Side-chain replacements in a minibinder modelled against a Chitinophaga lipocalin-like protein

The starting design was a 72-residue minibinder with three helices and a short strand, modelled against the strands and loops of a lipocalin-like protein from Chitinophaga.

Target sequence, possibly one domain of the protein: MFTVAAQKTSPAFQLKQLSWLEGKWTRTNTKPGRSGYEEWKKITPLSWKGQGITLKGTDTAFVEQLALEVKKDTLYYVAVVAENNGPVYFRITEVNANGFICENSTHDFPKKIVYWRNGNVLRVITSDEKKSIGFLFQKQEKQ

Starting binder sequence: MELSIEELAEEALRRASTFASLLIAMRDILAELRGDADDDDDAYITVESPEFDSPEIDRAFDYLVERARRRQ

This is the structural model for those sequences.
């Protein structure tokens, strides 16, 4: 009798499934006068860097440094805000060709982040036990 | 005394680890100032909530722009 239910996909394969994330994603659910984007670049097969930018008018109001990194055979989503505490790590708990779920139950908000892509539309949902904030993006044509 | 826009923005920054947590912090600080009851009926929002459109939050983003300029 044999079971293969315990087999786990590698972080390299997980990142390859997320190759669609590379490039620039423009926010579509902003109020008038605000805008934003998220941009991702592959640095190595196991280390990707991203940046979330929020603007008011043409001026930058807020910057978020992002990463997808492998530590000890586990993939993490990492967020850093330049002027506050150090990086916050969210462990990737699910991944497929359309997105991922990452979690950090010890963080106040968010405790969970979901990236879900449908074609050129990306939905990012941040949540804890009681509340959530969703962000919508459209893939910007590559140039 | 009323909390200034600068104090709102700086306190929200102190709480924030992501952009989402910045928005939540701004909402929570304003709710505390207004004496609003805790309300959990917005648990799943697939788009940015209208409560982040308030004049106070908009002015806080003006402050954040000026703050970013001064740090250059």
């Amino acid at each position: 009798m044999f079971t293969v239910a315990a087999q786990k996909t590698s972080p390299a394969f997980q990142l390859k499934q997320l190759s669609w994330l590379e490039g620039k994603w423009t926010r579509t659910n902003t109020k008038p006068g605000r805008s934003g984007y998220e941009e991702w670049k592959k640095i190595t097969p196991l280390s990707w860097k991203g940046q979330g930018i929020t603007l008011k008018g043409t001026d930058t109001a807020f910057v978020e440094q992002l990463a997808l990194e492998v530590k000890k055979d586990t993939l993490y989503y990492v967020a850093v805000v330049a002027e506050n505490n150090g990086p916050v790590y969210f462990r990737i708990t699910e991944v497929n060709a359309n997105g991922f779920i990452c979690e950090n139950s010890t963080h106040d908000f968010p405790k969970k982040i979901v990236y879900w892509r449908n074609g050129n539309v990306l939905r990012v949902i941040t949540s804890d036990e009681k509340k959530s904030i969703g962000f919508l993006f459209q893939k910007q044509e590559k140039q | 005394m009323e909390l200034s826009i600068e104090e709102l923005a700086e306190e929200a920054l102190r709480r924030a680890s992501t952009f989402a947590s910045l928005l939540i912090a701004m909402r929570d600080i304003l709710a505390e100032l207004r004496g609003d009851a805790d309300d959990d009926d917005d648990a799943y929002i697939t788009v940015e909530s209208p409560e982040f459109d308030s004049p106070e939050i908009d002015r806080a983003f003006d402050y954040l722009v000026e703050r970013a300029r001064r740090r250059q």

The binder's second helix placed Phe19, Ala20 and Ile24 against a largely hydrophobic target surface that included Phe62, Phe109, Ile133 and Phe135. Its strand formed a backbone hydrogen bond with target Gly134, and its third helix made salt bridges with target Lys56, Asp59 and Glu83. All structures were computed, and every verdict on binding came from a prediction about the interface rather than a measurement. Each mutant was built from and compared with the baseline, the best design up to that point.

L22M/F61W was predicted to be tolerated, leaving the baseline unchanged. Binder Met22 lay against target Phe62, as leucine had. In the third helix, Phe61 had rested on target Arg34, whereas tryptophan reached target Thr54, Lys56, Ala61 and Phe62. There seemed to be room for the larger ring, but its wider reach came with no net benefit for the pair.

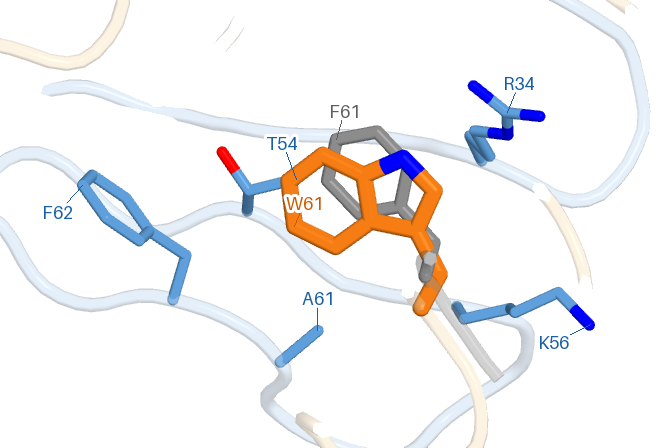
The F61W replacement beside target Arg34, Thr54, Lys56, Ala61 and Phe62, with the old side chain gray, the new one orange and target residues blue. These views use one predicted model apiece and draw its polar contacts as dashes; the description keeps to bonds found in a majority of the models.

L13D/D62E was predicted to destabilize the complex severely, and the binder could not be placed reliably. Leu13 in its first helix had contacted target Phe62, and Asp62 in its third had formed a salt bridge with target Lys56. Glutamate preserved the charge, so an aspartate beside an aromatic ring was the likelier problem, although neither replacement was tested alone.

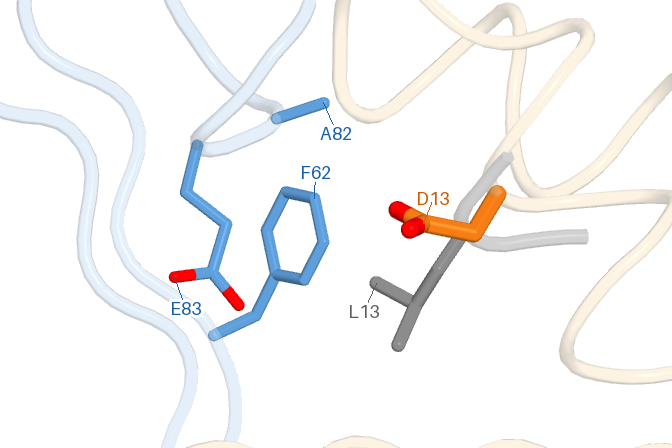
L13D near target Phe62, Ala82 and Glu83.

L23D/A43V brought a large predicted loss, with no dependable binding arrangement. Binder Leu23 had only grazed target Ile133, and Ala43 had lain loosely beside target Lys130, Lys131 and Ser132. Such light contacts did not explain the result, though a charge in place of leucine might have disturbed the binder's own core around the second helix.

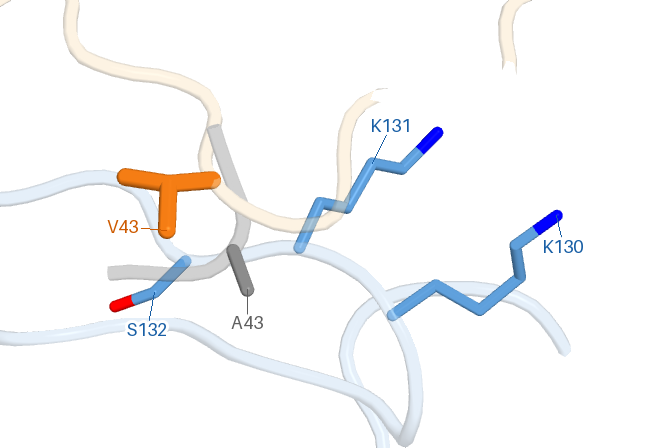
A43V alongside target Lys130, Lys131 and Ser132.

I24V/R67K was predicted to be highly damaging, and the binder's position became uncertain. Its Ile24 had fitted against target Phe109, Lys131 and Ile133, while its Arg67 had paired with target Glu83. Valine is shorter by a carbon and lysine offers fewer hydrogen-bonding options than arginine, so either conservative replacement could have loosened the fit.

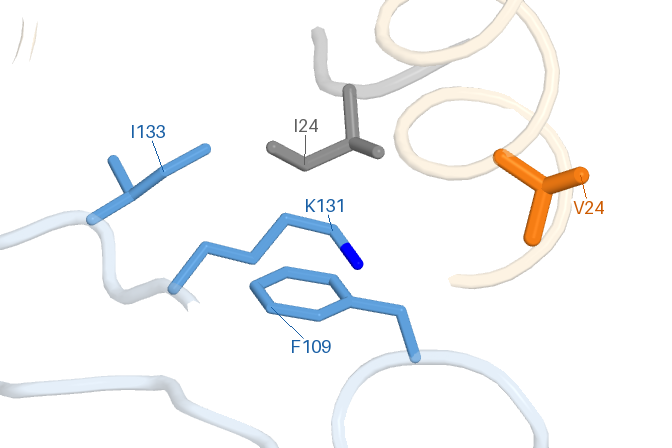
I24V, overlaid on the earlier design's pose, with target Phe109, Lys131 and Ile133.

I45L/A68H was predicted to stabilize the complex and became the baseline. In the binder's strand, Leu45 kept the backbone hydrogen bond to target Gly134, added backbone bonding to target Ser132 and rested its side chain on target Ile133. In the third helix, His68 settled against target Thr60, which alanine had scarcely reached. Closer strand pairing and fuller helix packing were both plausible contributors.

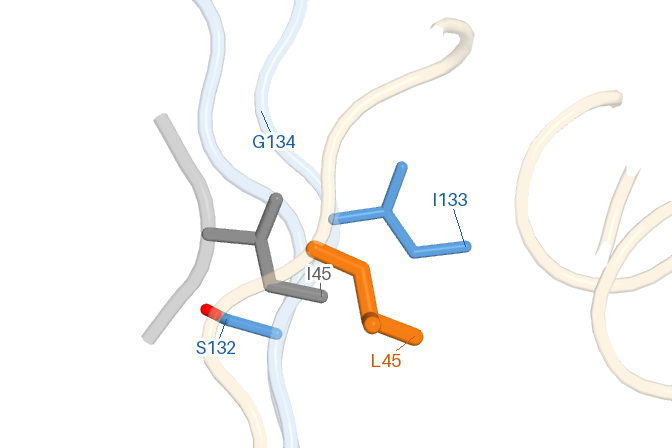
I45L beside target Ser132, Ile133 and Gly134.

Y44F made no appreciable predicted difference and was not retained. Both rings at this binder strand position made only marginal contact with target Ser132, suggesting that the tyrosine hydroxyl contributed little in this baseline.

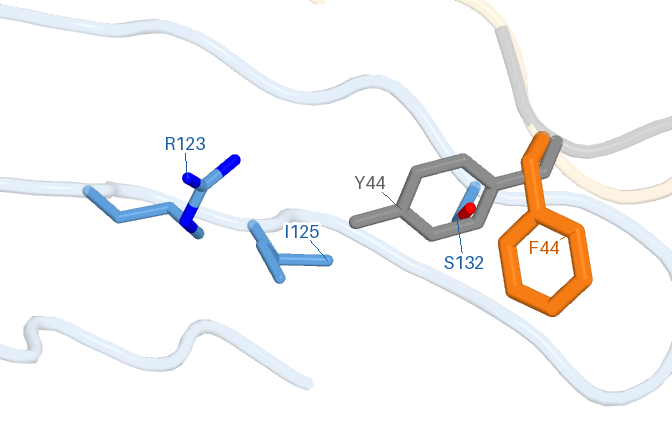
Y44F near target Arg123, Ile125 and Ser132.

For A20F, the prediction was a large loss. Binder Ala20 had nestled against target Thr126, Ile133 and Phe135; phenylalanine kept Thr126 and Phe135 but exchanged Ile133 for target Val124. Fresh contacts elsewhere, including binder Ser17 against target His107, did not compensate. The small methyl group probably let the second helix sit close to the target in a way that a bulky ring could not.

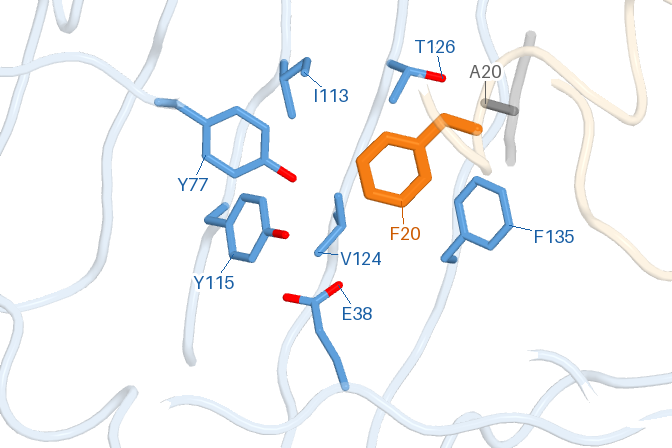
A20F among target residues including Tyr77, Val124, Thr126 and Phe135.

L22M/L64Y was predicted to destabilize the complex. Binder Met22 still met target Phe62, and Tyr64 met target Ala61 as leucine had. Elsewhere contacts shifted: binder Phe19 lost target Arg27, and binder Val47 left target Asn29 while gaining a backbone bond to target Gly134. Since L22M had appeared in a tolerated mutant, suspicion fell on the larger tyrosine, without proof.

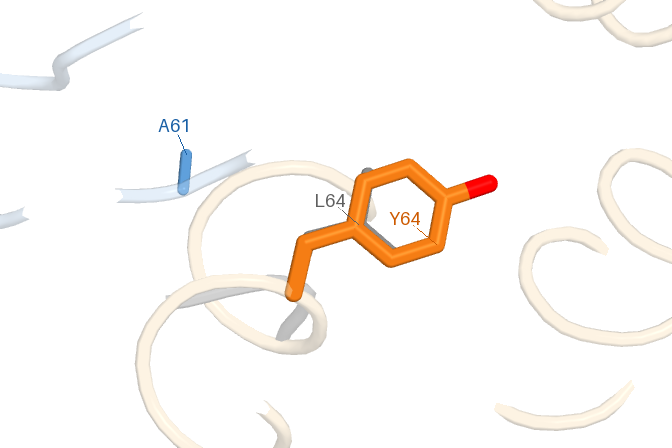
L64Y next to target Ala61.

T46V/F61L was predicted to be very damaging. Binder Thr46, just beyond the strand, had brushed target Asn29, Ile133 and Gly134, whereas valine brushed only target Ser132. Binder Leu61 kept the contact with target Arg34. Binder Leu45, however, lost both its packing against target Ile133 and its backbone bond to target Gly134, suggesting that one or both replacements had partly undone the strand pairing.

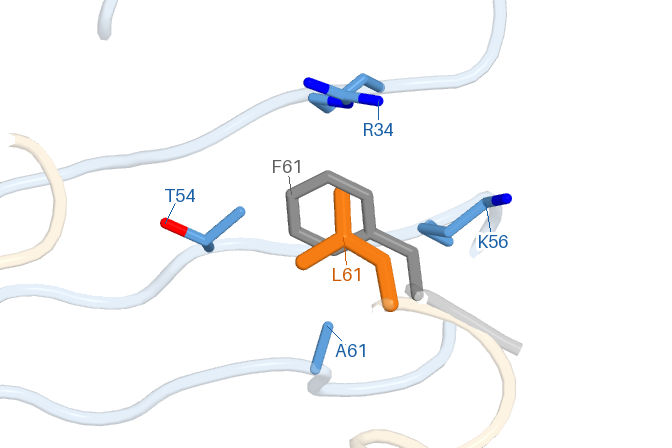
F61L with target Arg34, Thr54, Lys56 and Ala61.

With Y44N/L64E came a steep predicted loss and no trustworthy model of the complex. Binder Tyr44 had made little contact with target Ser132, while Leu64 had covered target Ala61. Asparagine favors strands less than tyrosine does, and glutamate is a poor partner for a methyl group, so either could have been responsible.

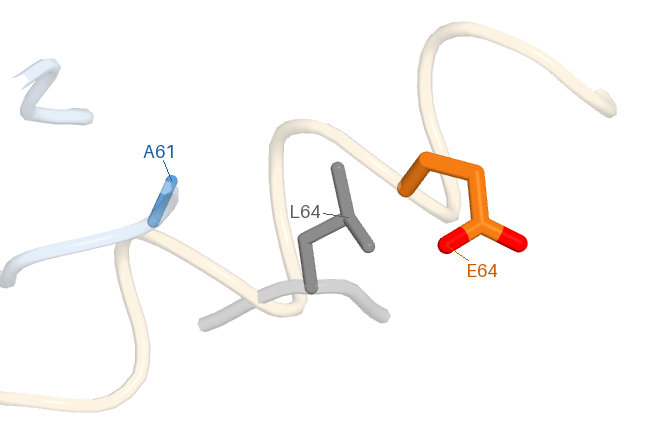
L64E, superimposed on the earlier design's pose, beside target Ala61.

A16G/L45I was predicted to destabilize the complex strongly. In the loop before the binder's second helix, Ala16 had made a backbone hydrogen bond to target Asn85; glycine merely skimmed that residue and target Val81. Restoring isoleucine at binder position 45 preserved backbone bonding to target Ser132 but lost the Gly134 bond and the Ile133 packing. A more flexible loop and a less well seated strand may both have counted.

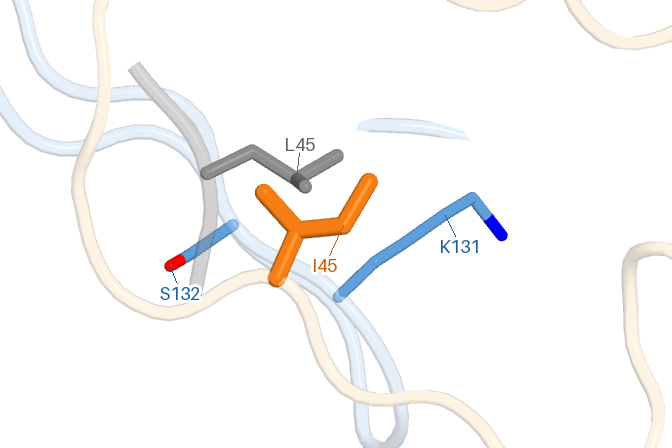
L45I near target Lys131 and Ser132, with the old binder overlaid on the new pose.

I57V was predicted to be neutral, and the baseline stood. Isoleucine and valine at this position in the binder's third helix both lay at the fringe of target Arg34, so removing a carbon apparently cost little.

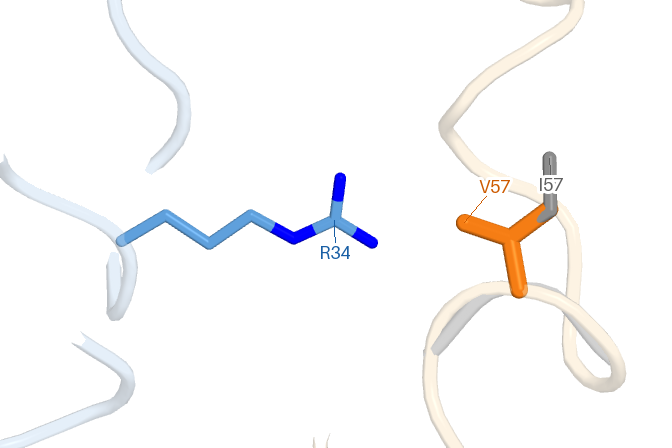
I57V beside target Arg34.

A large predicted loss followed F19L/L64F, for which no reliable placement emerged. Binder Phe19 had contacted target Arg27, Thr54, Phe62 and Phe135, with a hydrogen bond involving backbone to target Glu64. Leucine would probably fill that broad site less well. Yet binder Leu64, facing target Ala61, had also become aromatic, as in an earlier unfavorable mutant, so the cause remained ambiguous.

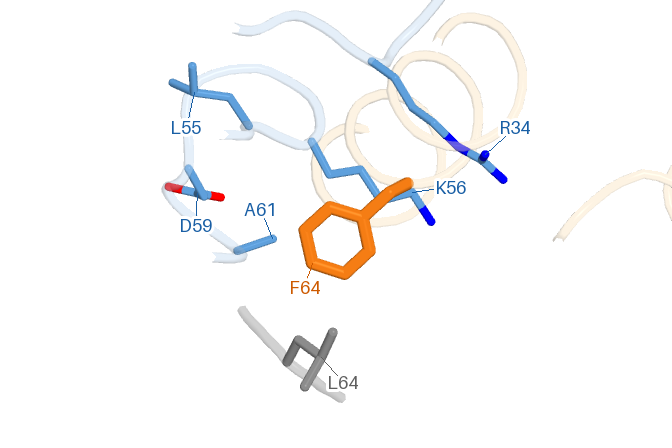
L64F, laid over the earlier design's pose, with target Arg34, Leu55, Lys56, Asp59 and Ala61.

R27E/V47Q was predicted to be damaging. Binder Arg27 had sat near the similarly charged target Lys131, but glutamate formed no lasting contact in its place. Binder Val47 had leaned on target Asn29 and Phe135, whereas glutamine only grazed target Gly134. The binder's loop found new hydrogen bonds to target Asn29 through Glu48 and Ser49, but its Leu45 lost hold of target Ile133 and Gly134. The rearrangement may have come at the strand's expense.

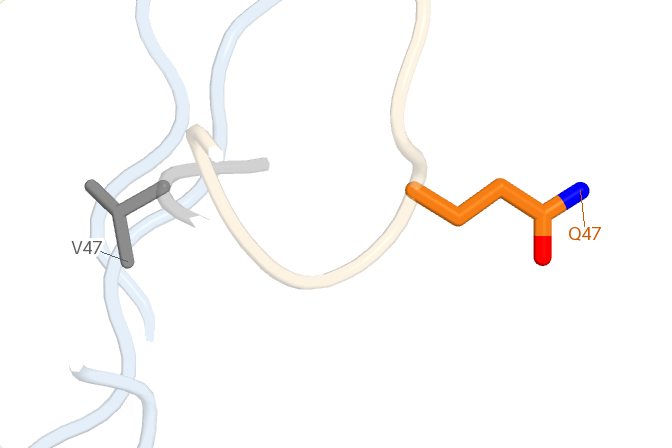
V47Q, with the old binder overlaid on the new pose and no target residue near enough to draw.

F52L/D58N was predicted to be tolerated but was not carried forward. Binder Leu52 kept the backbone hydrogen bond to target Arg34 while giving up phenylalanine's contact with target Ile133. Binder Asn58 had hydrogen bonds to target Arg34 and Lys56 where aspartate had offered salt bridges. A new salt bridge from binder Asp53 to target Arg34 may have offset the missing charge.

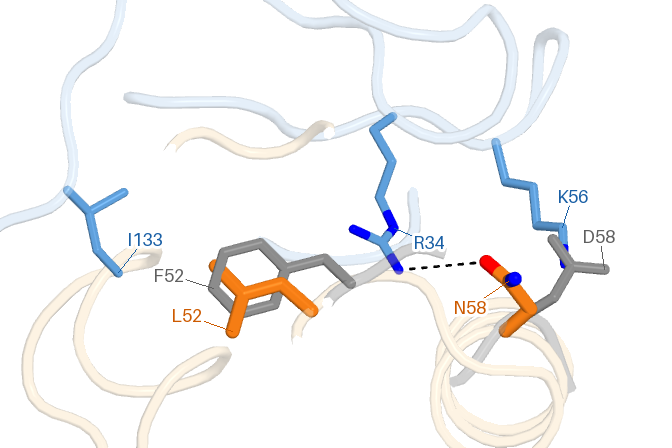
D58N and F52L with target Arg34, Lys56 and Ile133.

F19Y/A43Q gave a predicted gain and became the baseline. Binder Tyr19 retained the contacts of phenylalanine with target Arg27, Thr54, Phe62, Glu64 and Phe135. Binder Gln43, unlike the loosely placed alanine, made backbone hydrogen bonds with target Lys130 and Ser132 and lay against Lys131. Binder Asp58 meanwhile lost its salt bridge to target Arg34. The extended strand pairing was the most visible improvement, though the two replacements could not be credited separately.

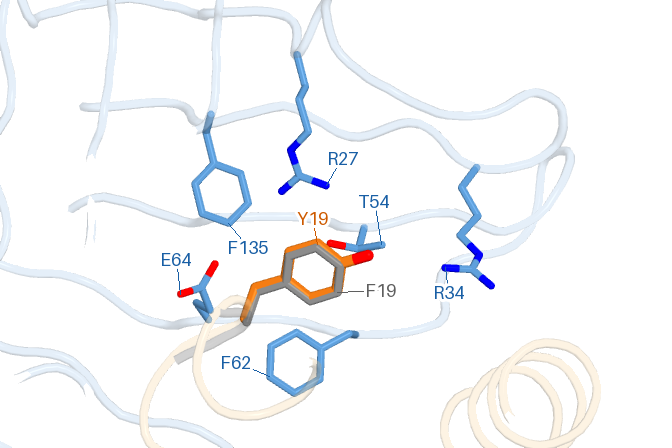
F19Y amid target Arg27, Arg34, Thr54, Phe62, Glu64 and Phe135.

R27F was predicted to be severely damaging. It removed the binder's positive charge from beside target Lys131, but phenylalanine found no persistent partner. Binder Ala20, Val47 and Glu48 lost contact with target Ile133, Asn29 and Thr30, respectively. Local contacts did not explain the result; since glutamate had also featured in a predicted loss, arginine may have supported the binder's own structure.

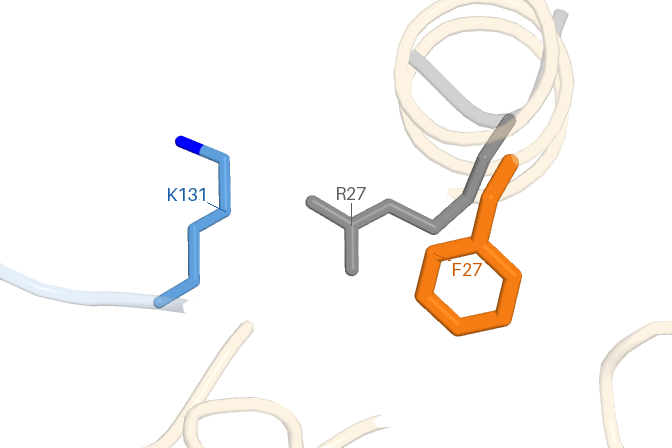
R27F near target Lys131.

V47P was predicted to be advantageous and entered the baseline. Proline in this binder loop contacted target Asn29 and Phe135 just as valine had, and binder Phe52 lost its backbone bond to target Arg34, so the contacts did not account for the gain. Proline may have held the loop in a suitable shape, which would also fit the rearrangement seen with the flexible glutamine.

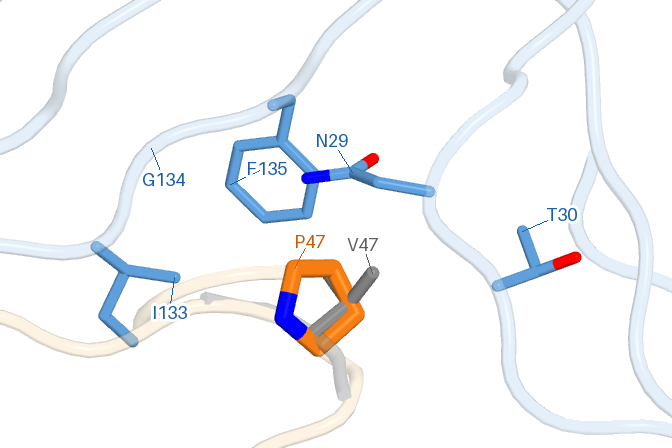
V47P with target Asn29, Thr30, Ile133, Gly134 and Phe135.

R14N/S21W produced a large predicted loss. Binder Asn14 no longer made the backbone hydrogen bond to target Asn85 that arginine had. Binder Trp21 contacted target Phe109, as serine already had, while binder Asp42 lost its backbone bond to target Lys130. Weaker anchoring of the first helix, crowding by tryptophan, or both could have been the cause.

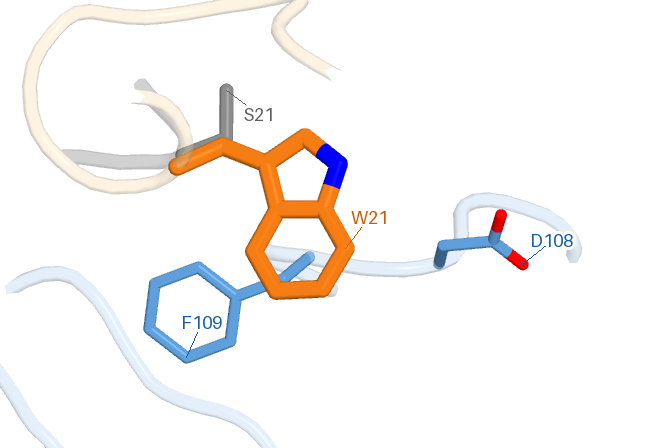
S21W beside target Asp108 and Phe109.

The best design overall combined F19Y/A43Q/I45L/V47P/A68H. Its interface was modelled with confidence and represented a large predicted gain over the starting design.

Final binder sequence: MELSIEELAEEALRRASTYASLLIAMRDILAELRGDADDDDDQYLTPESPEFDSPEIDRAFDYLVERHRRRQ

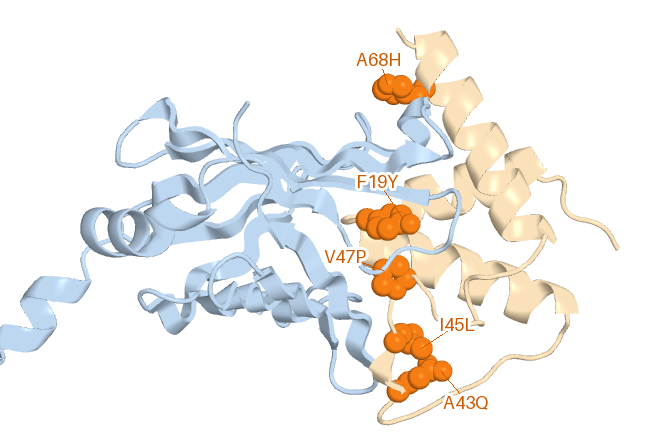
The whole final complex, with the target pale blue, the binder pale orange and side chains differing from the start shown as orange spheres.

Overall, the predictions favored a binder strand paired with target Lys130, Ser132 and Gly134, carrying Gln43 and Leu45, with a compact Pro47 just beyond it against target Asn29 and Phe135. Of the retained replacements, only the proline was shown to help by itself. In the binder's second helix, they favored an aromatic ring at position 19 between target Phe62 and Phe135, a small alanine at 20, and isoleucine at 24 against target Phe109 and Ile133. The best model also placed binder Leu13 on target Phe62 and bonded the nearby backbone to target Asn85. Its third helix set Leu64 and His68 against target Ala61 and Thr60, acidic side chains against target Arg34 and Lys56, and Arg69 against target Asp59. Much of this evidence came from paired replacements.

The clearest things to avoid, according to the predictions, were a bulky ring at binder position 20 and phenylalanine in place of binder Arg27, despite that arginine's seemingly awkward charge. Mutants that loosened the strand pairing, put aspartate in place of binder Leu13 or Leu23, or replaced binder Leu64 were also disfavored. Conservative changes at binder positions 44 and 57 were predicted to be tolerated, and reaching more target residues did not by itself bring a predicted gain.